The target is a cystatin-A2-like protein from Hyperolius riggenbachi, possibly a single domain of it, and the binder is a nanobody. Every structure and outcome here is a computed estimate, not a laboratory measurement.

Target sequence: MAAETTTEKRCPSAKPHVVGGFGEEHPANKAVEDACHAVKTDFQKKSGENVAMFHPVSYKSQVVSGTNYLIKVDCGSGSYAHIKVHVPLPHAKEQHPTLLSFKLHKKEEDPLVPFEQPVLDV

Starting design: QVQLVESGGGLVQAGGSLRLACIASGRTISTYSVAWFRQAPGKEREFVAAIYAFGSSTYYGESVKGRFTISRDNAKNTVYLQMNRLKPEDTAVYFCAADYGYTTRPSEEEYFDFWGQGTQVTVSS

Backbone model:
């Protein structure tokens, strides 16, 4: 299980560019769109808002047993959300993408940074 | 941009009660998940209680369950922590923390970006 490890000062050579176990930011793709569709209803219930737009713009990912996605979502009217979604392995047909957390009222330019430390048994 | 101010701390004898308030300005508290954390001298900050923005879901740390109650008054834009049957072990600086959104792990302080400055609670024996 990958822990948040502080890479002690070793040398100034190339270091991982990622923080918190998530990779680089990429434009949204089909997998991320599918993850958003799967959690939209739960998001609306937990946020107390019905959104007319729920379009992923970009994401970072973290390999676990499955994939954790951290997604920047355009909710319309200049309002963005950062959501974290767990997508189980393809063979786990009885498991569905799960909404783990989100933050509301983000701006387009707000950087997509991890929140909460990864939990190994999520 | 929310700003949080705690009030209601002070000195109280064991067995007594205090009510802390976390007063928000800027945006309405009804859209925030709010948590209380506390830190005693020489100890790590620990989770006390949380209330989610929607619904009535509340969560409590094991050491305070049954004695503390968290509640929200949207009209006053305030989250309260009612602390009953206080013990010397409850002595700490109490912080409220908030963020717009939801988390399955409100005990993880890293979720919260907005923090008050803290209010001291001292319980004498």
């Amino acid at each position: 299980m990958a822990a948040e490890t502080t890479t002690e000062k070793r040398c100034p050579s190339a270091k991982p560019h990622v923080v918190g176990g998530f990779g680089e930011e990429h434009p949204a793709n089909k997998a991320v769109e599918d993850a958003c569709h799967a959690v939209k209803t739960d998001f609306q219930k937990k946020s107390g808002e019905n959104v007319a737009m729920f379009h992923p713009v970009s994401y970072k990912s973290q390999v676990v047993s499955g994939t954790n996605y951290l997604i920047k979502v355009d909710c319309g009217s200049g309002s963005y959300a950062h959501i974290k979604v767990h997508v189980p392995l393809p063979h786990a047909k009885e498991q569905h993408p799960t909404l783990l957390s989100f933050k509301l009222h983000k701006k387009e330019e707000d950087p997509l940074v991890p929140f909460e430390q990864p939990v190994l048994d999520v | 941009q929310v700003q949080l101010v705690e009030s209601g701390g002070g000195l109280v004898q064991a067995g007594g009660s205090l009510r802390l308030a976390c007063i928000a300005s800027g945006r309405t508290i009804s859209t925030y998940s709010v948590a209380w954390f506390r830190q005693a001298p020489g100890k790590e900050r620990e989770f006390v209680a949380a209330i989610y923005a929607f619904g009535s879901s509340t969560y409590y740390g094991e050491s305070v369950k049954g004695r503390f109650t968290i509640s929200r008054d949207n009209a006053k834009n305030t989250v309260y922590l009612q602390m009953n049957r206080l013990k010397p072990e409850d002595t700490a600086v109490y912080f409220c923390a908030a963020d717009y959104g939801y988390t399955t792990r409100p005990s993880e302080e890293e979720y919260f970006d907005f923090w008050g400055q803290g209010t001291q609670v001292t319980v004498s024996s």

Numbering runs sequentially along each chain. The binder's CDR3 lies along a target strand, with Tyr100, Tyr102 and Thr104 making backbone hydrogen bonds to the target's Leu104, Phe102 and Leu100, respectively. The binder's Asp99 and Asp113 form salt bridges with target Lys103, while its Tyr111 packs against that lysine and the target's Phe115 and Glu116. From CDR2, Phe54 rests on the target's Ser47 and Gly48, at the end of a helix.

The starting design is the first working design, and all mutations are in the binder.

Q: Would G101T/Y102E make the binder better?

A: Probably not; it looks far worse, with no reliable pose. Binder Gly101 grazes the target strand, and Tyr102 packs on target Lys46 and Phe102. Threonine may crowd the strand, while glutamate puts a charge where a ring fits.

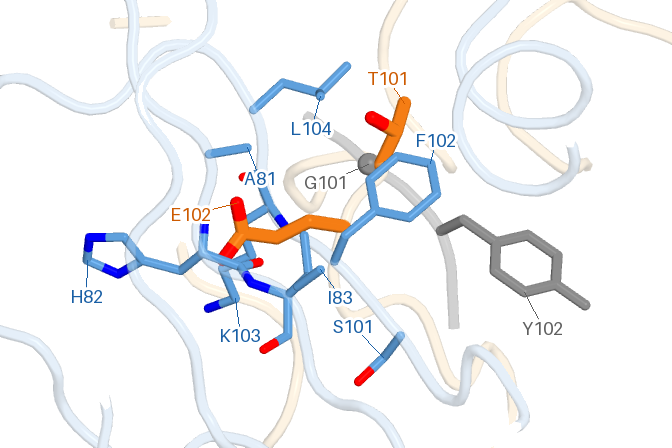
G101T/Y102E near target Ser101, Phe102, Lys103 and Leu104, with old side chains gray, new ones orange and target residues blue. The close-ups each come from a single predicted structure, whose polar contacts are dashed; the text counts only contacts that most of the models share.

Q: What is the predicted outcome of Y102Q/T103K?

A: A large reduction, and the docking becomes uncertain. Glutamine cannot copy the flat packing surface of binder Tyr102. Lysine might pair with target Glu116, but it is much longer than Thr103, which hydrogen bonds there. Either mutation could be responsible.

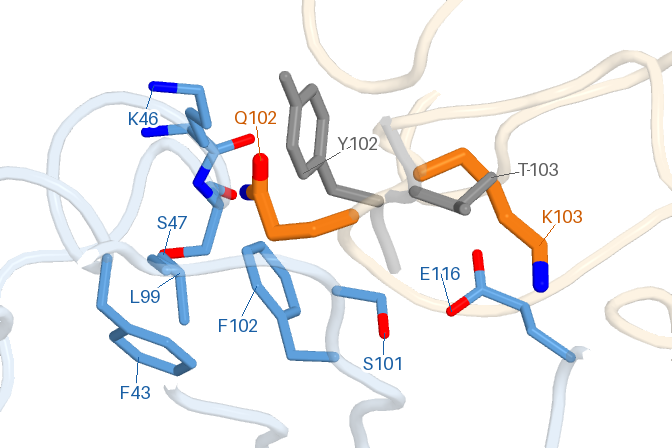
Y102Q/T103K with target Lys46, Phe102 and Glu116.

Q: Would Y100Q/Y102E bind less well than the working design?

A: Yes, it is predicted to bind far less well, with no dependable placement. Binder Tyr100 packs on target Leu104 and His105, so this pair removes two rings along the strand. Backbone bonds remain chemically possible, but they may need that packing for support.

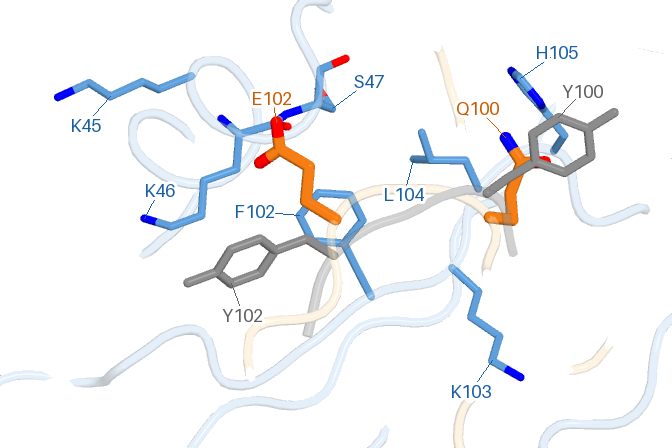
Y100Q/Y102E with target Lys46, Phe102, Leu104 and His105.

Q: Weaker or stronger: the binder with F54W/T103I?

A: Much weaker, by prediction, and without a clear pose. Tryptophan may be too bulky for the spot binder Phe54 occupies on target Ser47 and Gly48. Isoleucine lacks the hydroxyl that Thr103 offers target Glu116.

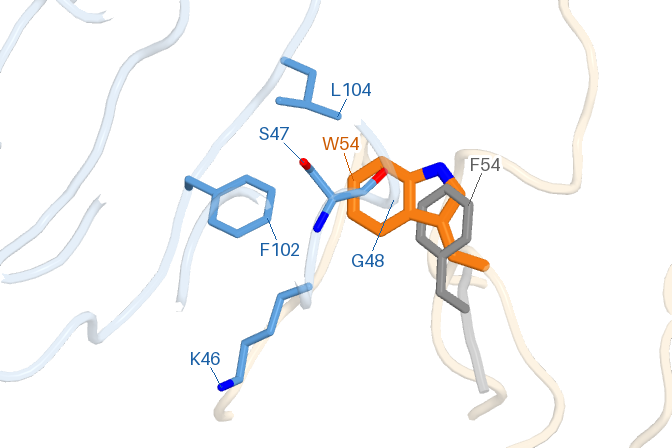
F54W beside target Lys46, Ser47 and Gly48.

Q: Would passing over Y111R/D113R mean missing a better binder?

A: No, predicted binding declines sharply, and no convincing complex forms. The mutations remove binder Tyr111's ring and Asp113's salt bridge. Two new positive charges near target Lys103 probably turn attraction into repulsion.

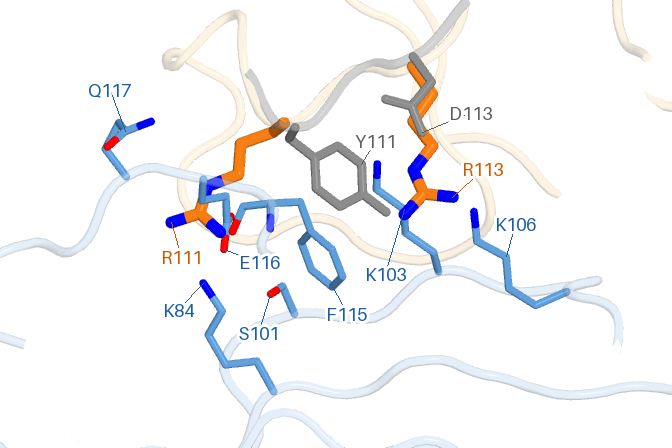
Y111R/D113R around target Lys103, Phe115 and Glu116.

Q: Would R27K/Y100F improve the binder?

A: Probably not; it looks far worse and has no trustworthy pose. Binder Arg27, in CDR1, only brushes target His105, and phenylalanine keeps the ring of Tyr100. The lost hydroxyl might matter, but the contacts do not explain so large a drop.

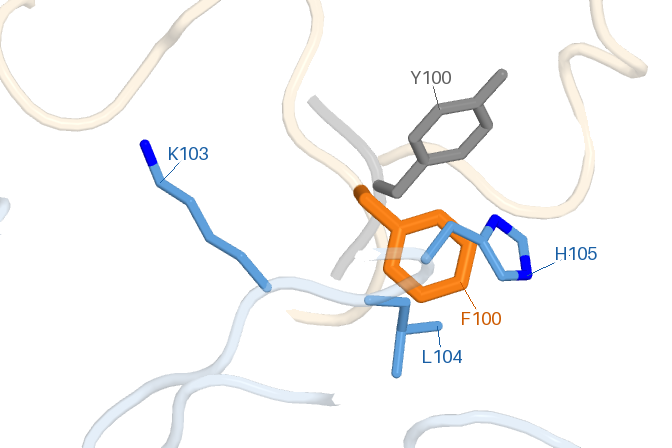
Y100F beside target Lys103, Leu104 and His105.

Q: What does Y100I/Y111N do to predicted binding?

A: It reduces it greatly, leaving the pose unresolved. Isoleucine is hydrophobic but shaped unlike the ring lying on target Leu104 and His105. Asparagine is probably too short to match binder Tyr111, which covers target Lys103 and Phe115 and reaches the backbone of Phe102.

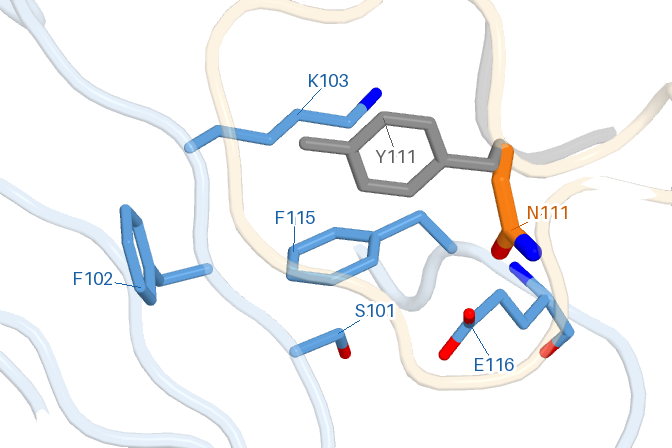
Y111N among target Phe102, Lys103, Phe115 and Glu116.

Q: Would T103S/E110A bind less well than the working design?

A: Yes, less well in the prediction. Binder Ser103 keeps the hydrogen bond to target Glu116. Ala110, like the glutamate before it, skims target Phe115 and Glu116, though it no longer reaches Gln117. These small differences leave the decline largely unexplained.

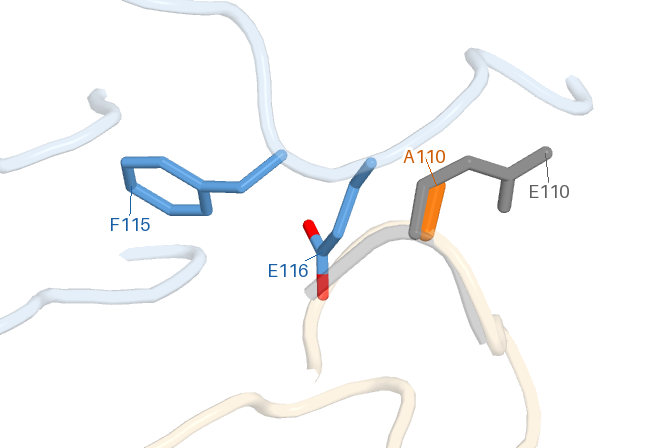
E110A next to target Phe115 and Glu116.

Q: Weaker or stronger: the binder with F54I/Y102V?

A: Predicted to be much weaker, with no settled docking. Both rings facing the target's Lys46 to Gly48 stretch become smaller, branched side chains. Hydrophobicity alone seems insufficient, and reach or flatness may matter in at least one position.

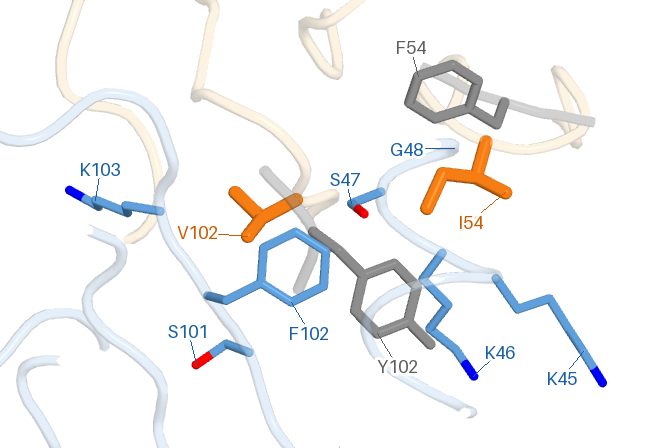
F54I/Y102V with target Lys46, Ser47, Gly48 and Phe102.

Q: Would skipping D99T/D113I mean missing a better binder?

A: No, expected binding falls steeply, and no credible pose remains. Both binder aspartates that pair with target Lys103 disappear. Leaving the lysine without an acidic partner is a plausible cause, though this trial cannot show whether both are needed.

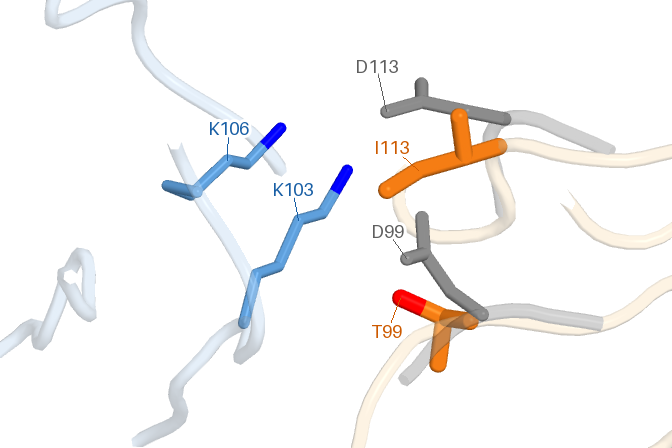
D99T/D113I near target Lys103 and Lys106.

Q: Would T104L/E110H make a better binder?

A: Probably not; it looks far worse and cannot be placed with confidence. Binder Thr104 bonds to the backbone of target Leu100 through both its own backbone and its hydroxyl. Leucine loses the hydroxyl and adds bulk. Histidine replaces the lightly touching Glu110, with unknown effect.

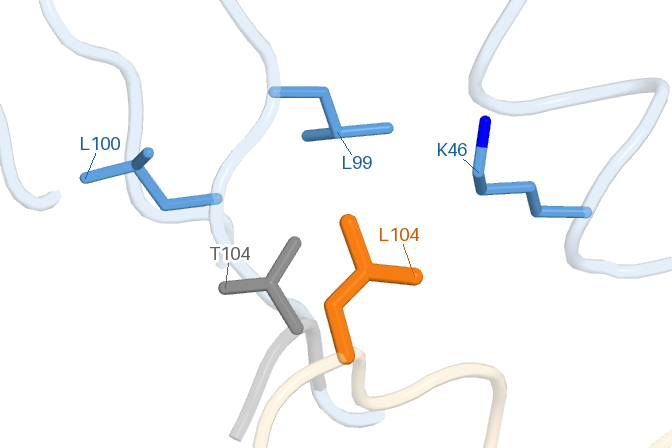
T104L beside target Lys46, Leu99 and Leu100.

Q: What is the predicted outcome of E108S/E110S?

A: An improvement, so this becomes the working design. Binder Glu108 has no steady contact, whereas Ser108 packs on target Glu116. Ser110 turns a faint touch into packing on Glu116 and hydrogen bonds to the backbone of target Glu116 and Gln117.

Removing two negative charges near an acidic residue may ease repulsion. The earlier pairs containing E110A and E110H also remove one of them without benefit, so the small hydroxyls or the change at 108 may matter too.

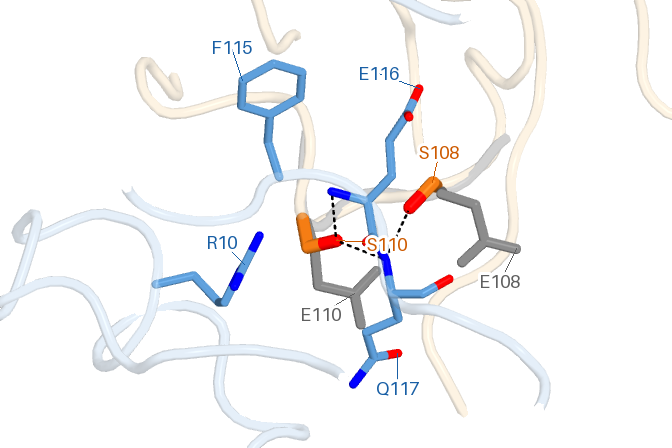
E108S/E110S beside target Phe115, Glu116 and Gln117.

Q: Would D99S/T104S bind less well than the working design?

A: No, it is predicted to bind better, and both mutations are carried forward. Binder Ser99 gives up the salt bridge but still packs on target Lys103, which keeps Asp113 as a partner. Ser104 preserves all of threonine's contacts with target Leu100.

Elsewhere, binder Tyr111 gains packing on target Ser101 and a backbone hydrogen bond with Phe115, while Ser110 loses its bond to the Glu116 backbone. Smaller side chains may let the loop settle more snugly, but neither mutation can take sole credit.

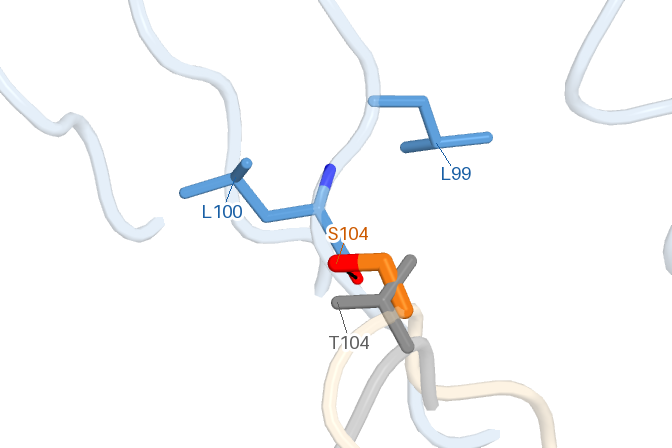
T104S against target Leu99 and Leu100.

Q: Weaker or stronger: the binder with T103S/S104T?

A: Much weaker, according to the prediction. Both positions keep their contacts, 103 with target Glu116 and 104 with target Leu100. Binder Tyr111 loses its packing on target Ser101, and Ser110 regains its bond to the Glu116 backbone. Moving a methyl group may shift the loop, but the contacts hardly account for a loss this large.

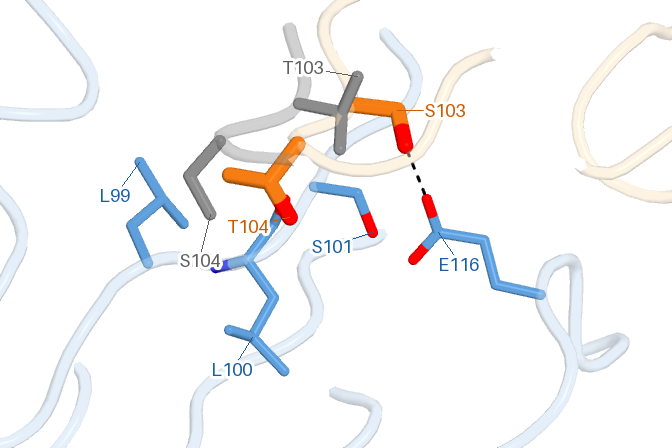
T103S/S104T with target Leu100, Ser101 and Glu116.

Q: Would leaving out T103S/Y111F mean missing a better binder?

A: No, predicted binding declines. Binder Ser103 here loses the bond to target Glu116 and only grazes Leu100 and Ser101. Phe111 still packs on target Lys103 and Phe115 and keeps its backbone bond to the lysine. It loses the hydrogen bonds to the target's Phe102 and Phe115 backbones, and the packing on Ser101 and Glu116.

Binder Ser99 also slips off target Lys103. The tyrosine hydroxyl may help anchor the loop, although T103S appears in other declining pairs and could share the blame.

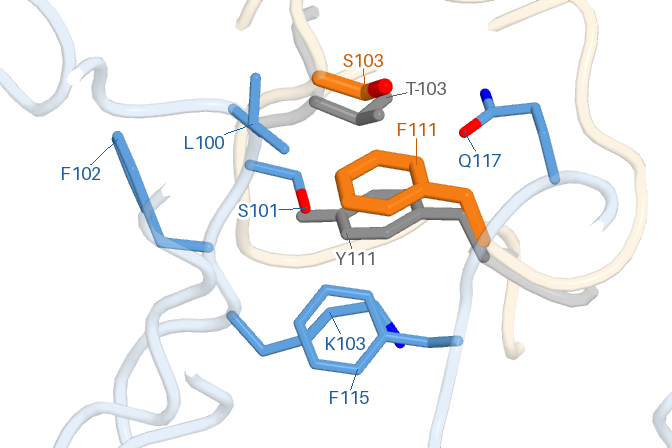
T103S/Y111F with target Ser101, Phe102, Lys103 and Phe115.

Q: Would S99G/G101A make the binder better?

A: Probably not; it looks far worse, with no reliable pose. Glycine removes the side chain that binder Ser99 rests on target Lys103. Alanine at 101, like threonine earlier, may crowd the strand or disfavor a backbone shape that glycine allows.

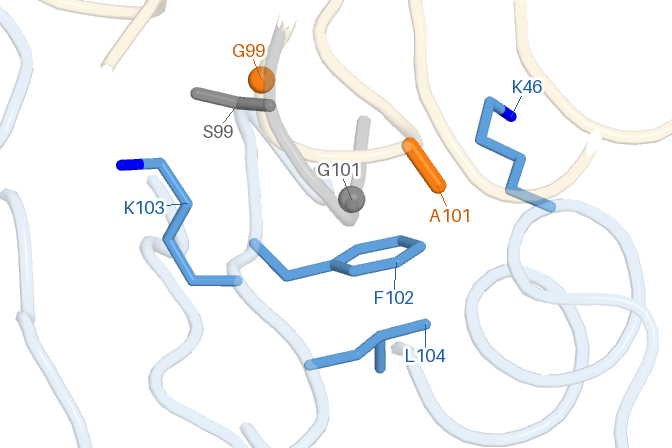
S99G/G101A near target Phe102, Lys103 and Leu104.

The best design overall carries D99S/T104S/E108S/E110S. It is predicted to bind far better than the start, with a confidently modelled interface.

Final design: QVQLVESGGGLVQAGGSLRLACIASGRTISTYSVAWFRQAPGKEREFVAAIYAFGSSTYYGESVKGRFTISRDNAKNTVYLQMNRLKPEDTAVYFCAASYGYTSRPSSESYFDFWGQGTQVTVSS

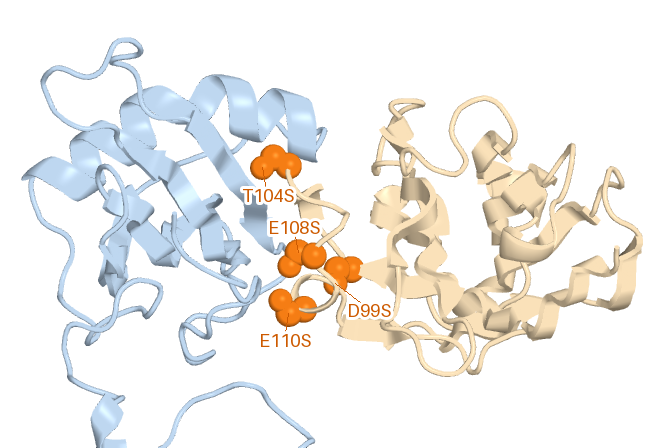
The final complex, with the target pale blue, the binder pale orange and the side chains that differ from the start as orange spheres.

The predictions favor a CDR3 that pairs its backbone with the target strand through binder positions 100, 102 and 104, supported by aromatic side chains. Tyr100 lies on target His105, Tyr102 on Lys46 and Phe102, and Phe54 on Ser47 and Gly48. Binder Tyr111 links the strand to the target's Phe115 loop using its ring, hydroxyl and backbone.

Around these anchors, the predictions favor binder Asp113 facing target Lys103, Thr103 facing target Glu116, glycine at 101, and serines at 99, 104, 108 and 110. They disfavor replacing the rings, adding bulk at 101 or 104, removing both acids near target Lys103 or putting positive charges there, and keeping both glutamates near target Glu116. Because every trial changes two residues, these preferences are firmer for the pairs than for any single position.